# Side-chain swaps in an antibody Fv against a YCII-related protein

Target, a YCII-related domain-containing protein from a Rhodospirillaceae bacterium: MPKFEAAIYNSRARDAKIGGQQPSGISADWANVRFVEVEAMNENMALIKLDQDYPKKDGYVVEEITPV

Starting Fv: VH: EVQLVESGGGLMRPGGSLKLSCAASGFDIKFSGMSWVRQTPEKRLEWVAYINFNGDDTYYADTEKGRFTISRDNAKNTLYLQLSSLKIEDTAMYYCVRFQISPRSGSYWGQGTSVTVSS VL: DIKMTQSPSSMYASLGERVTFTCKASQDVEDRLSWFQQRPGKSPKTLIYRASNLDDGVPSRFSGSGSGQDYSLTISSLEYEDMGVYFCLQTFRPHSTFGGGTKLELK

Modelled complex:
């Protein structure tokens, strides 16, 4: 099955750092970009899987997705 | 070979409109966000707009608020910038840019298209 | 907006010298800092992304360092082809901002 690498950060974690506060329910480590591997048939399916684990509604932002 | 080729620049009077295009080859723009950056006659670099890989999110510099529209057509591998209500201070070389995040990707700049706004 | 300050605005150096450029951000940008080179009459070219990573094809004499608000670009031994203007950029916020640039001239 094809693999993809996604560059992900959390916007609430980034915004909290600007205000000198800790984000509730989200690790401050997510203010910096992290790379996540996902196995999927194509990039569209990879994005669906990523939204399940890193929901946009919870502040996660996928900046880049690259076939591996 | 990766290339970004901008087009659509020209001479305009204040209040005019132009649509800039950026044709990408050698990589698929659908995998990343893309940006427009301009260089003023004073040689300052200014970020103009950003659009994410699928077009869901767009961001604009405060000076262009409401006047410019960034868009993409991933099937044509092309990025666009619609310039409206042009001002003299919009005079610049406009670049299509990809800013790299992952070591598996690359950073790319086009050669630019010139926009001149004068009365 | 995050303000990026580059100093000095221009510098002179001789071939073979070690040259260091600095870029200061008005707040922590979490290593989301890139360096670009612009030779006269050319488009900018990326040298460094995410503070310390060399872009493909960039000579190893270039290096990036720093964290938080303070970042540096170093040329270990200046070559003639290195003449131009050097810019930094933060991409920590979607509203990205460039520094004002530092012009490097041969002594």
């Amino acid at each position: 099955m094809p693999k993809f690498e996604a560059a992900i950060y959390n916007s609430r974690a980034r915004d909290a750092k600007i205000g000198g506060q800790q984000p509730s329910g989200i690790s401050a480590d997510w203010a910096n970009v992290r790379f996540v591997e996902v196995e999927a048939m194509n990039e569209n399916m990879a994005l669906i899987k990523l939204d399940q684990d890193y929901p946009k509604k919870d502040g996660y932002v996928v900046e880049e997705i690259t076939p591996v | 070979e990766v290339q970004l080729v901008e087009s659509g620049g020209g001479l305009m009077r204040p209040g005019g409109s132009l649509k800039l295009s950026c044709a990408a080859s050698g990589f698929d723009i659908k995998f990343s966000g893309m940006s427009w950056v301009r260089q003023t006659p004073e040689k300052r670099l200014e970020w103009v707009a950003y659009i994410n890989f699928n077009g869901d999110d767009t961001y604009y510099a405060d000076t262009e608020k409401g006047r410019f529209t960034i868009s993409r057509d991933n099937a044509k591998n092309t990025l666009y910038l619609q310039l409206s209500s042009l001002k003299i201070e919009d005079t610049a070389m406009y670049y299509c840019v990809r800013f790299q995040i992952s070591p598996r990707s690359g950073s790319y700049w086009g050669q630019g298209t010139s926009v001149t706004v004068s009365s | 907006d995050i303000k990026m300050t580059q100093s000095p605005s221009s510098m002179y150096a001789s071939l073979g010298e070690r040259v260091t450029f600095t870029c200061k951000a008005s707040q922590d940008v979490e290593d989301r800092l890139s360096w670009f080179q612009q030779r006269p009459g050319k488009s900018p070219k990326t040298l460094i992304y995410r503070a310390s990573n060399l872009d493909d094809g960039v000579p190893s004499r270039f290096s990036g360092s720093g964290s938080g608000q303070d970042y540096s670009l170093t040329i270990s031994s200046l070559e003639y082809e290195d003449m131009g203007v050097y810019f930094c950029l933060q991409t920590f916020r979607p509203h990205s901002t460039f520094g004002g640039g530092t012009k490097l001239e041969l002594k």

The site ran along the target's Val61–Pro67 strand and took in Glu5, Ala7 and Phe35 on other strands. Helices contributed Arg14, Asp15, Lys17, Ile18, Glu43 and Leu47.

Numbering is sequential along each chain. Binder residues are labelled VH or VL, and unlabelled residues belong to the target. All structures and binding effects are model predictions, and experiments might show otherwise.

## 1. VH K30L, I101L and R104Y

Introducing VH K30L, I101L and R104Y gave far looser predicted binding than the starting design, with no reliable pose. VH Lys30 in CDR-H1 had paired with Glu43, while in CDR-H3, VH Ile101 had packed against Phe35 and VH Arg104 had paired with Glu5. Removing two positive charges facing glutamates may have outweighed the conservative swap between them.

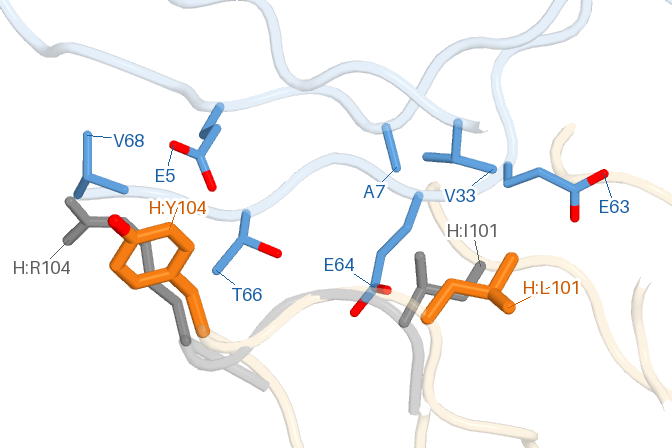
VH I101L and R104Y near Glu5, Glu63 and Glu64, with old side chains gray, new ones orange and target residues blue. Dashes in these pictures mark polar contacts in a single prediction; the discussion ignores those that don't recur across predictions.

## 2. VL E30W and R32W

For VL E30W and R32W, the prediction was sharply reduced binding. These CDR-L1 positions had formed salt bridges with Lys17 and Glu63, respectively. Tryptophan could replace neither charge and added bulk, which may explain why no convincing complex emerged.

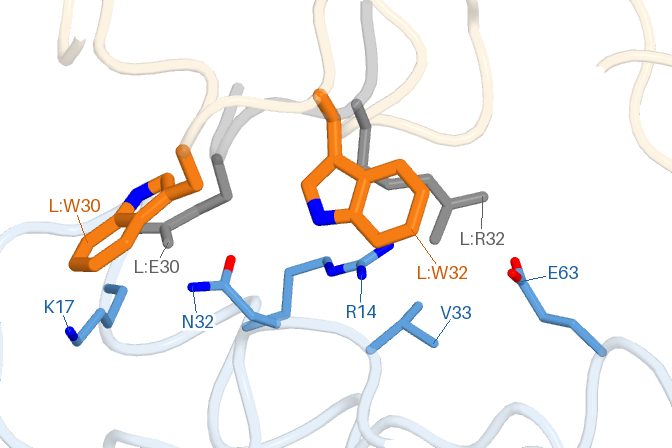
VL E30W and R32W with Arg14, Lys17 and Glu63.

## 3. VH F53W and I101W

Relative to the running best, VH F53W and I101W greatly weakened the predicted association. VH Phe53 in CDR-H2 had rested on Leu47 and Val62, and VH Ile101 on Val33, Phe35, Glu63 and Glu64. The mutant's placement was uncertain, and either indole may have been too large for its space.

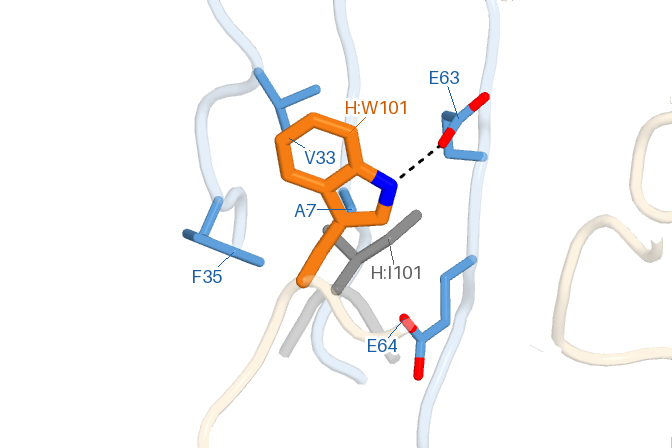
VH I101W with Val33, Phe35, Glu63 and Glu64.

## 4. VH K30R and S102K

With VH K30R and S102K, the modelled complex formed far less readily. VH Arg30 kept the Glu43 salt bridge. VH Lys102 traded serine's hydrogen bond to Glu5 for a salt bridge and reached Ala7 and Thr66. However, VH Ile101 lost its packing on Phe35 and Glu64, and VH Arg104 its packing on Glu5, suggesting that the long lysine made contacts at its neighbours' expense.

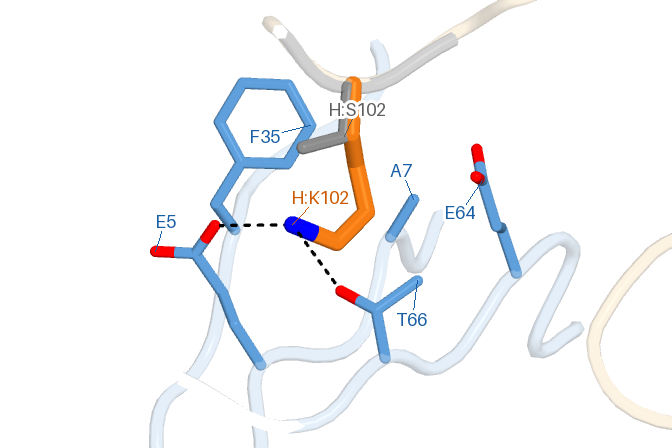
VH S102K with Glu5, Ala7, Phe35, Glu64 and Thr66.

## 5. VH S102T and R104P

Under VH S102T and R104P, predicted affinity fell steeply, and no dependable pose remained. Both original residues had engaged Glu5. Threonine retained a hydroxyl but added a branch, while proline removed the charge and may have distorted CDR-H3.

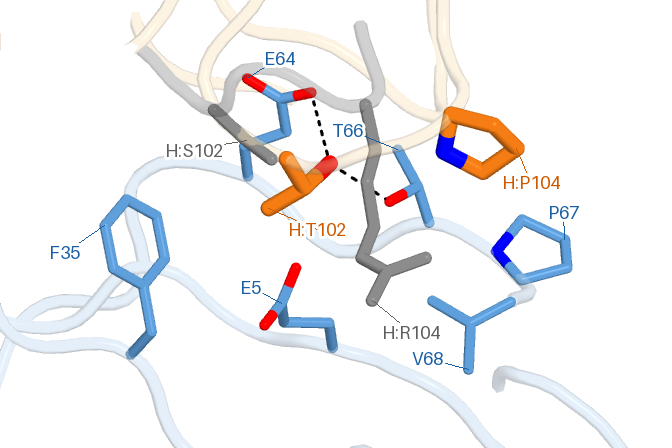
VH S102T and R104P with Glu5, Phe35, Glu64 and Val68.

## 6. VH S32P, VH S105M and VL D28N

Introducing VH S32P, VH S105M and VL D28N led to much looser predicted binding, without a credible pose. VH Ser32 had only grazed Glu63 and Glu64, and VL Asp28 had no stable contact. VH Ser105 had donated a hydrogen bond to Glu64, which methionine's side chain could not supply. That loss, or proline's constraint on CDR-H1, may have been responsible.

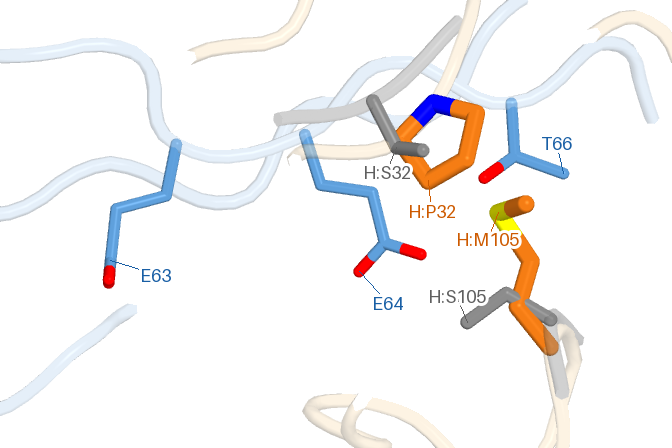
VH S105M and S32P with Glu63, Glu64 and Thr66.

## 7. VH N52L, VH I101L and VL R93Y

The prediction for VH N52L, VH I101L and VL R93Y was enhanced binding, and this mutant became the running best. VH Leu52 packed on Val61, where asparagine had made no lasting contact. VH Leu101 exchanged Val33 for Ala7 and gained a backbone hydrogen bond to Glu64. In CDR-L3, VL Tyr93 stayed on Ile18 but gave up arginine's salt bridge to Asp15.

The added nonpolar packing apparently outweighed this loss and others, including the VH Asp57–Lys56 salt bridge and the VL Phe92 backbone bond to Arg14. The presence of VH I101L here also suggested that the other swaps had driven the first mutant's decline.

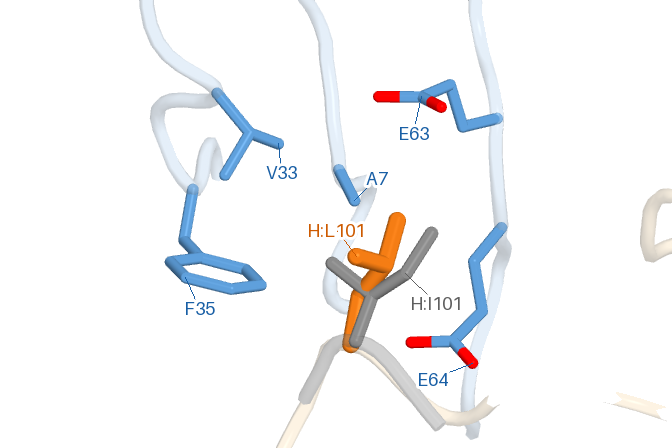
VH I101L with Ala7, Val33, Phe35, Glu63 and Glu64.

## 8. VH S105A and VL R50F

Against the new running best, VH S105A and VL R50F weakened the predicted association. Alanine removed the hydrogen bond to Glu64. In CDR-L2, VL Arg50 had lain against Phe35, whereas phenylalanine contacted Asn32 and Val33. A new VL Asp28–Lys17 salt bridge evidently did not compensate.

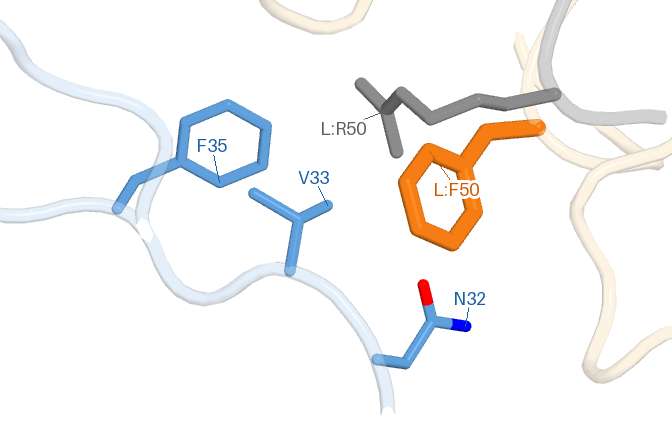
VL R50F with Asn32, Val33 and Phe35.

## 9. VH D57I and VL F92Y

With VH D57I and VL F92Y, the modelled complex formed more readily, and both swaps were carried forward. VH Asp57, by then without a partner, gave way to an isoleucine that joined VH Leu52 on Val61. VL Tyr92 kept the packing on Arg14 and Ile18 and restored the backbone bond to Arg14, but left Lys17 and Ala31. Fuller burial of Val61 was a plausible source of the gain.

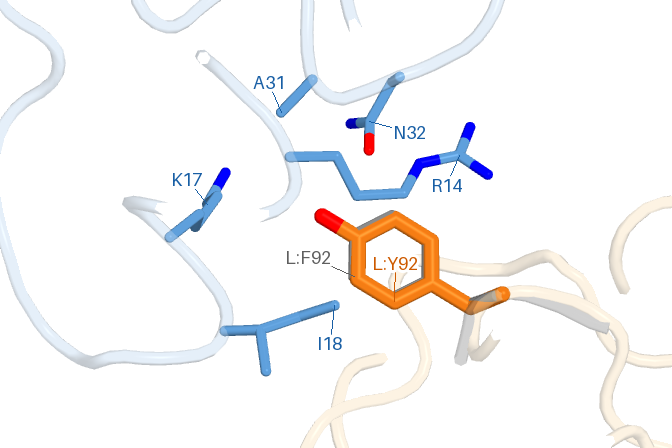
VL F92Y with Arg14, Lys17, Ile18 and Ala31.

## 10. VH F31W, VH L52Y and VL Y92D

Under VH F31W, VH L52Y and VL Y92D, computed affinity dropped sharply, leaving no trustworthy pose. VH Phe31 had fitted against Glu43, Ile65 and Pro67, with a backbone bond to Ile65. Larger rings there or beside Val61 may have caused crowding, while aspartate removed the VL ring that had covered Arg14 and Ile18.

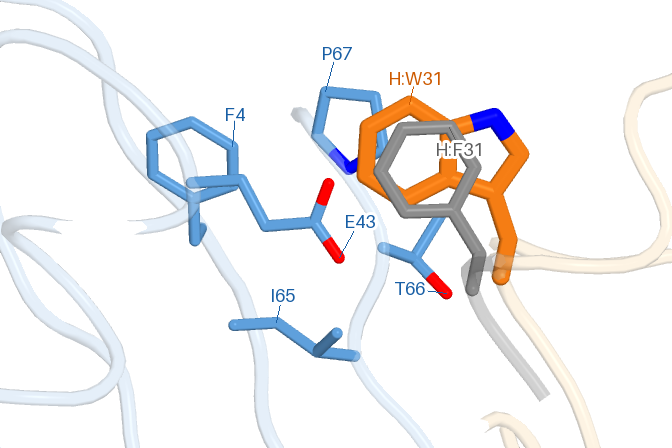
VH F31W with Glu43, Ile65 and Pro67.

## 11. VH L52I and S102A

Introducing VH L52I and S102A produced far looser predicted binding. VH Ile52 touched Glu63 instead of Val61. VH Ala102 still met Phe35 but lost the hydrogen bonds to Glu5 and Glu64. VH Arg98 and VH Leu101 also lost their bonds to Glu64. Although VH Tyr50 gained a bond to Glu63, the pattern suggested that CDR-H3 had slipped.

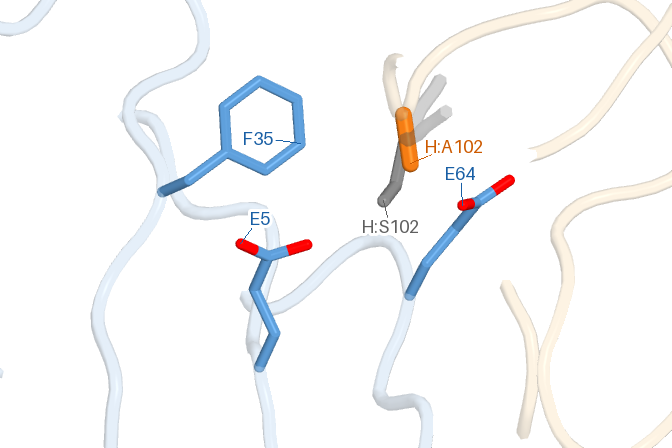
VH S102A with Glu5, Phe35 and Glu64.

## 12. VH L101K and VL E30S

For VH L101K and VL E30S, the prediction was greatly reduced binding, with the pose unresolved. Despite nearby glutamates, lysine probably suited the nonpolar surface of Ala7 and Phe35 poorly. Serine also removed the charge that had paired VL Glu30 with Lys17.

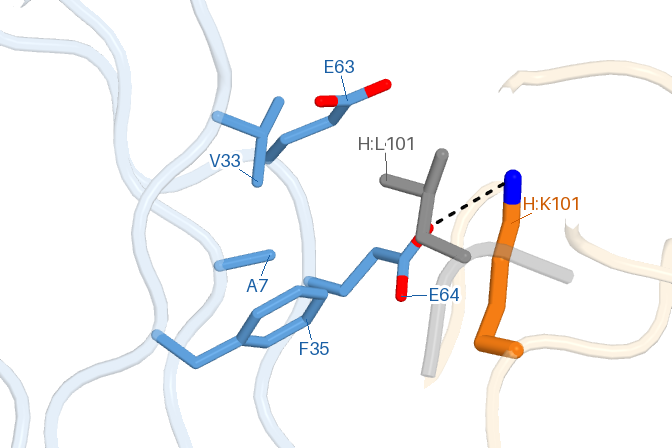
VH L101K with Ala7, Phe35, Glu63 and Glu64.

## 13. VH I57D and Q100P

Relative to the running best, VH I57D and Q100P weakened the predicted association. The restored aspartate left Val61 without regaining Lys56. VH Gln100 had barely brushed Glu64, but proline may have reshaped CDR-H3, since VH Arg98 and VH Leu101 both lost their bonds to that glutamate.

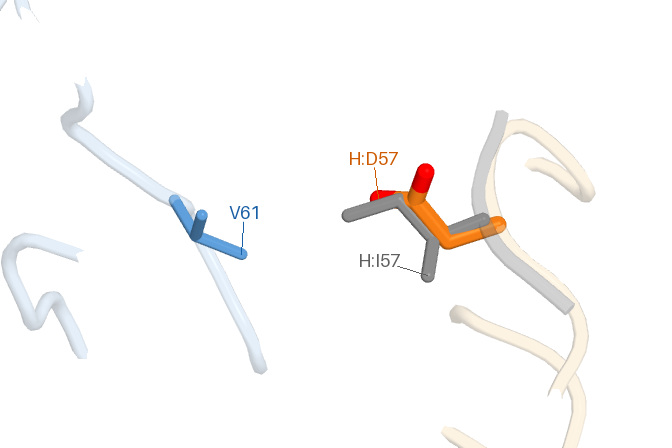
VH I57D with Val61.

## 14. VH F31E and VL Y92A

With VH F31E and VL Y92A, the modelled complex formed much less readily and had no well-defined pose. Glutamate replaced the ring on Ile65 and Pro67 with a charge likely to repel Glu43. Alanine was probably too short to span Arg14 and Ile18.

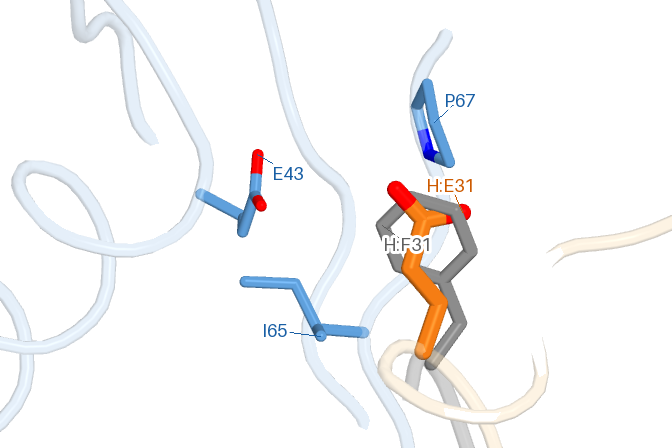
VH F31E, laid onto the earlier design's pose, with Glu43, Ile65 and Pro67.

## 15. VH L52N and L101I

Under VH L52N and L101I, both reversions, predicted affinity moved downward. VH Asn52 lost Val61, and VH Ile101 shifted from Ala7 back to Val33. The backbone bond to Glu64 survived, so it did not require leucine. Lost packing was the likelier cause, and a new backbone bond from VH Gly33 to Glu63 did not offset it.

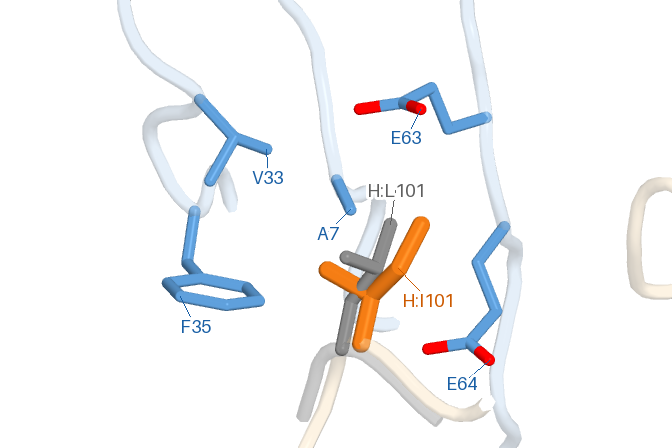
VH L101I with Ala7, Val33, Phe35 and Glu64.

## 16. VH F53Y and VL Y93H

Introducing VH F53Y and VL Y93H gave tighter predicted binding, and the mutant became the running best. VH Tyr53 remained on Leu47 and Val62, and VL His93 on Ile18. Elsewhere, VH Gly33 gained the backbone bond to Glu63 and VH Ser102 left Phe35. These contacts did not clearly explain the improvement.

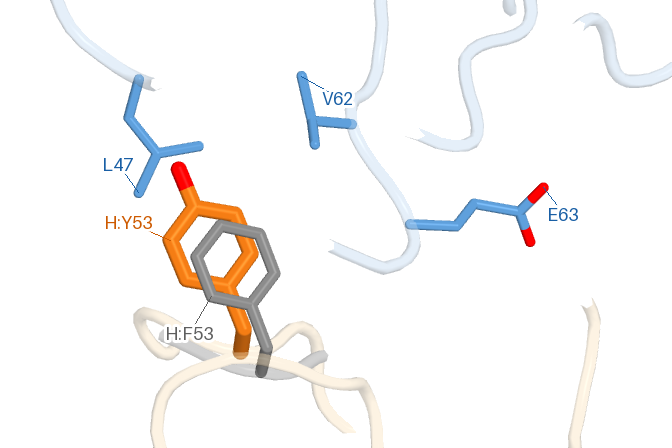
VH F53Y with Leu47, Val62 and Glu63.

## Final design and what the target favors

The last mutant was the best overall, with a confidently modelled interface and far better predicted binding than the start. It carried VH N52L, F53Y, D57I and I101L, with VL F92Y and R93H.

Final Fv: VH: EVQLVESGGGLMRPGGSLKLSCAASGFDIKFSGMSWVRQTPEKRLEWVAYILYNGDITYYADTEKGRFTISRDNAKNTLYLQLSSLKIEDTAMYYCVRFQLSPRSGSYWGQGTSVTVSS VL: DIKMTQSPSSMYASLGERVTFTCKASQDVEDRLSWFQQRPGKSPKTLIYRASNLDDGVPSRFSGSGSGQDYSLTISSLEYEDMGVYFCLQTYHPHSTFGGGTKLELK

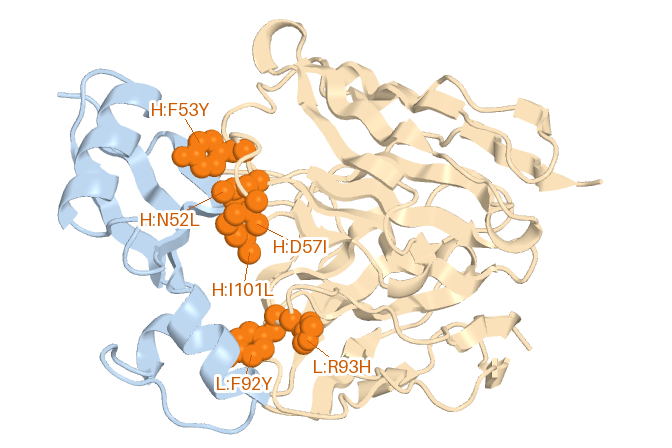
The final complex, with the target pale blue, the binder pale orange and side chains that differ from the start as orange spheres.

No swap was tested alone, so preferences at individual positions remained inferences. The predictions favored a polar CDR-H3 network on the target's glutamates: VH Arg98 and VH Ser105 on Glu64, VH Arg104 on Glu5, and a small VH Ser102 bonded to both. VL Arg32 paired with Glu63, VL Glu30 bonded to Asn32, and the backbones of VH Phe31 and VH Gly33 bonded to the Val61–Pro67 strand.

Around this network, the predictions favored moderately sized nonpolar side chains: VH Leu52 and VH Ile57 on Val61, and VH Leu101 on Ala7 and Phe35. Single rings suited VH Phe31 on Ile65, VH Tyr53 on Leu47 and Val62, and VL Tyr92 and VL His93 on Ile18. Changes to avoid, by these predictions, were tryptophan at the contact positions tried, proline in CDR-H1 or CDR-H3, charges in place of packing residues, and loss of the side chains bonded to Glu5 and Glu64.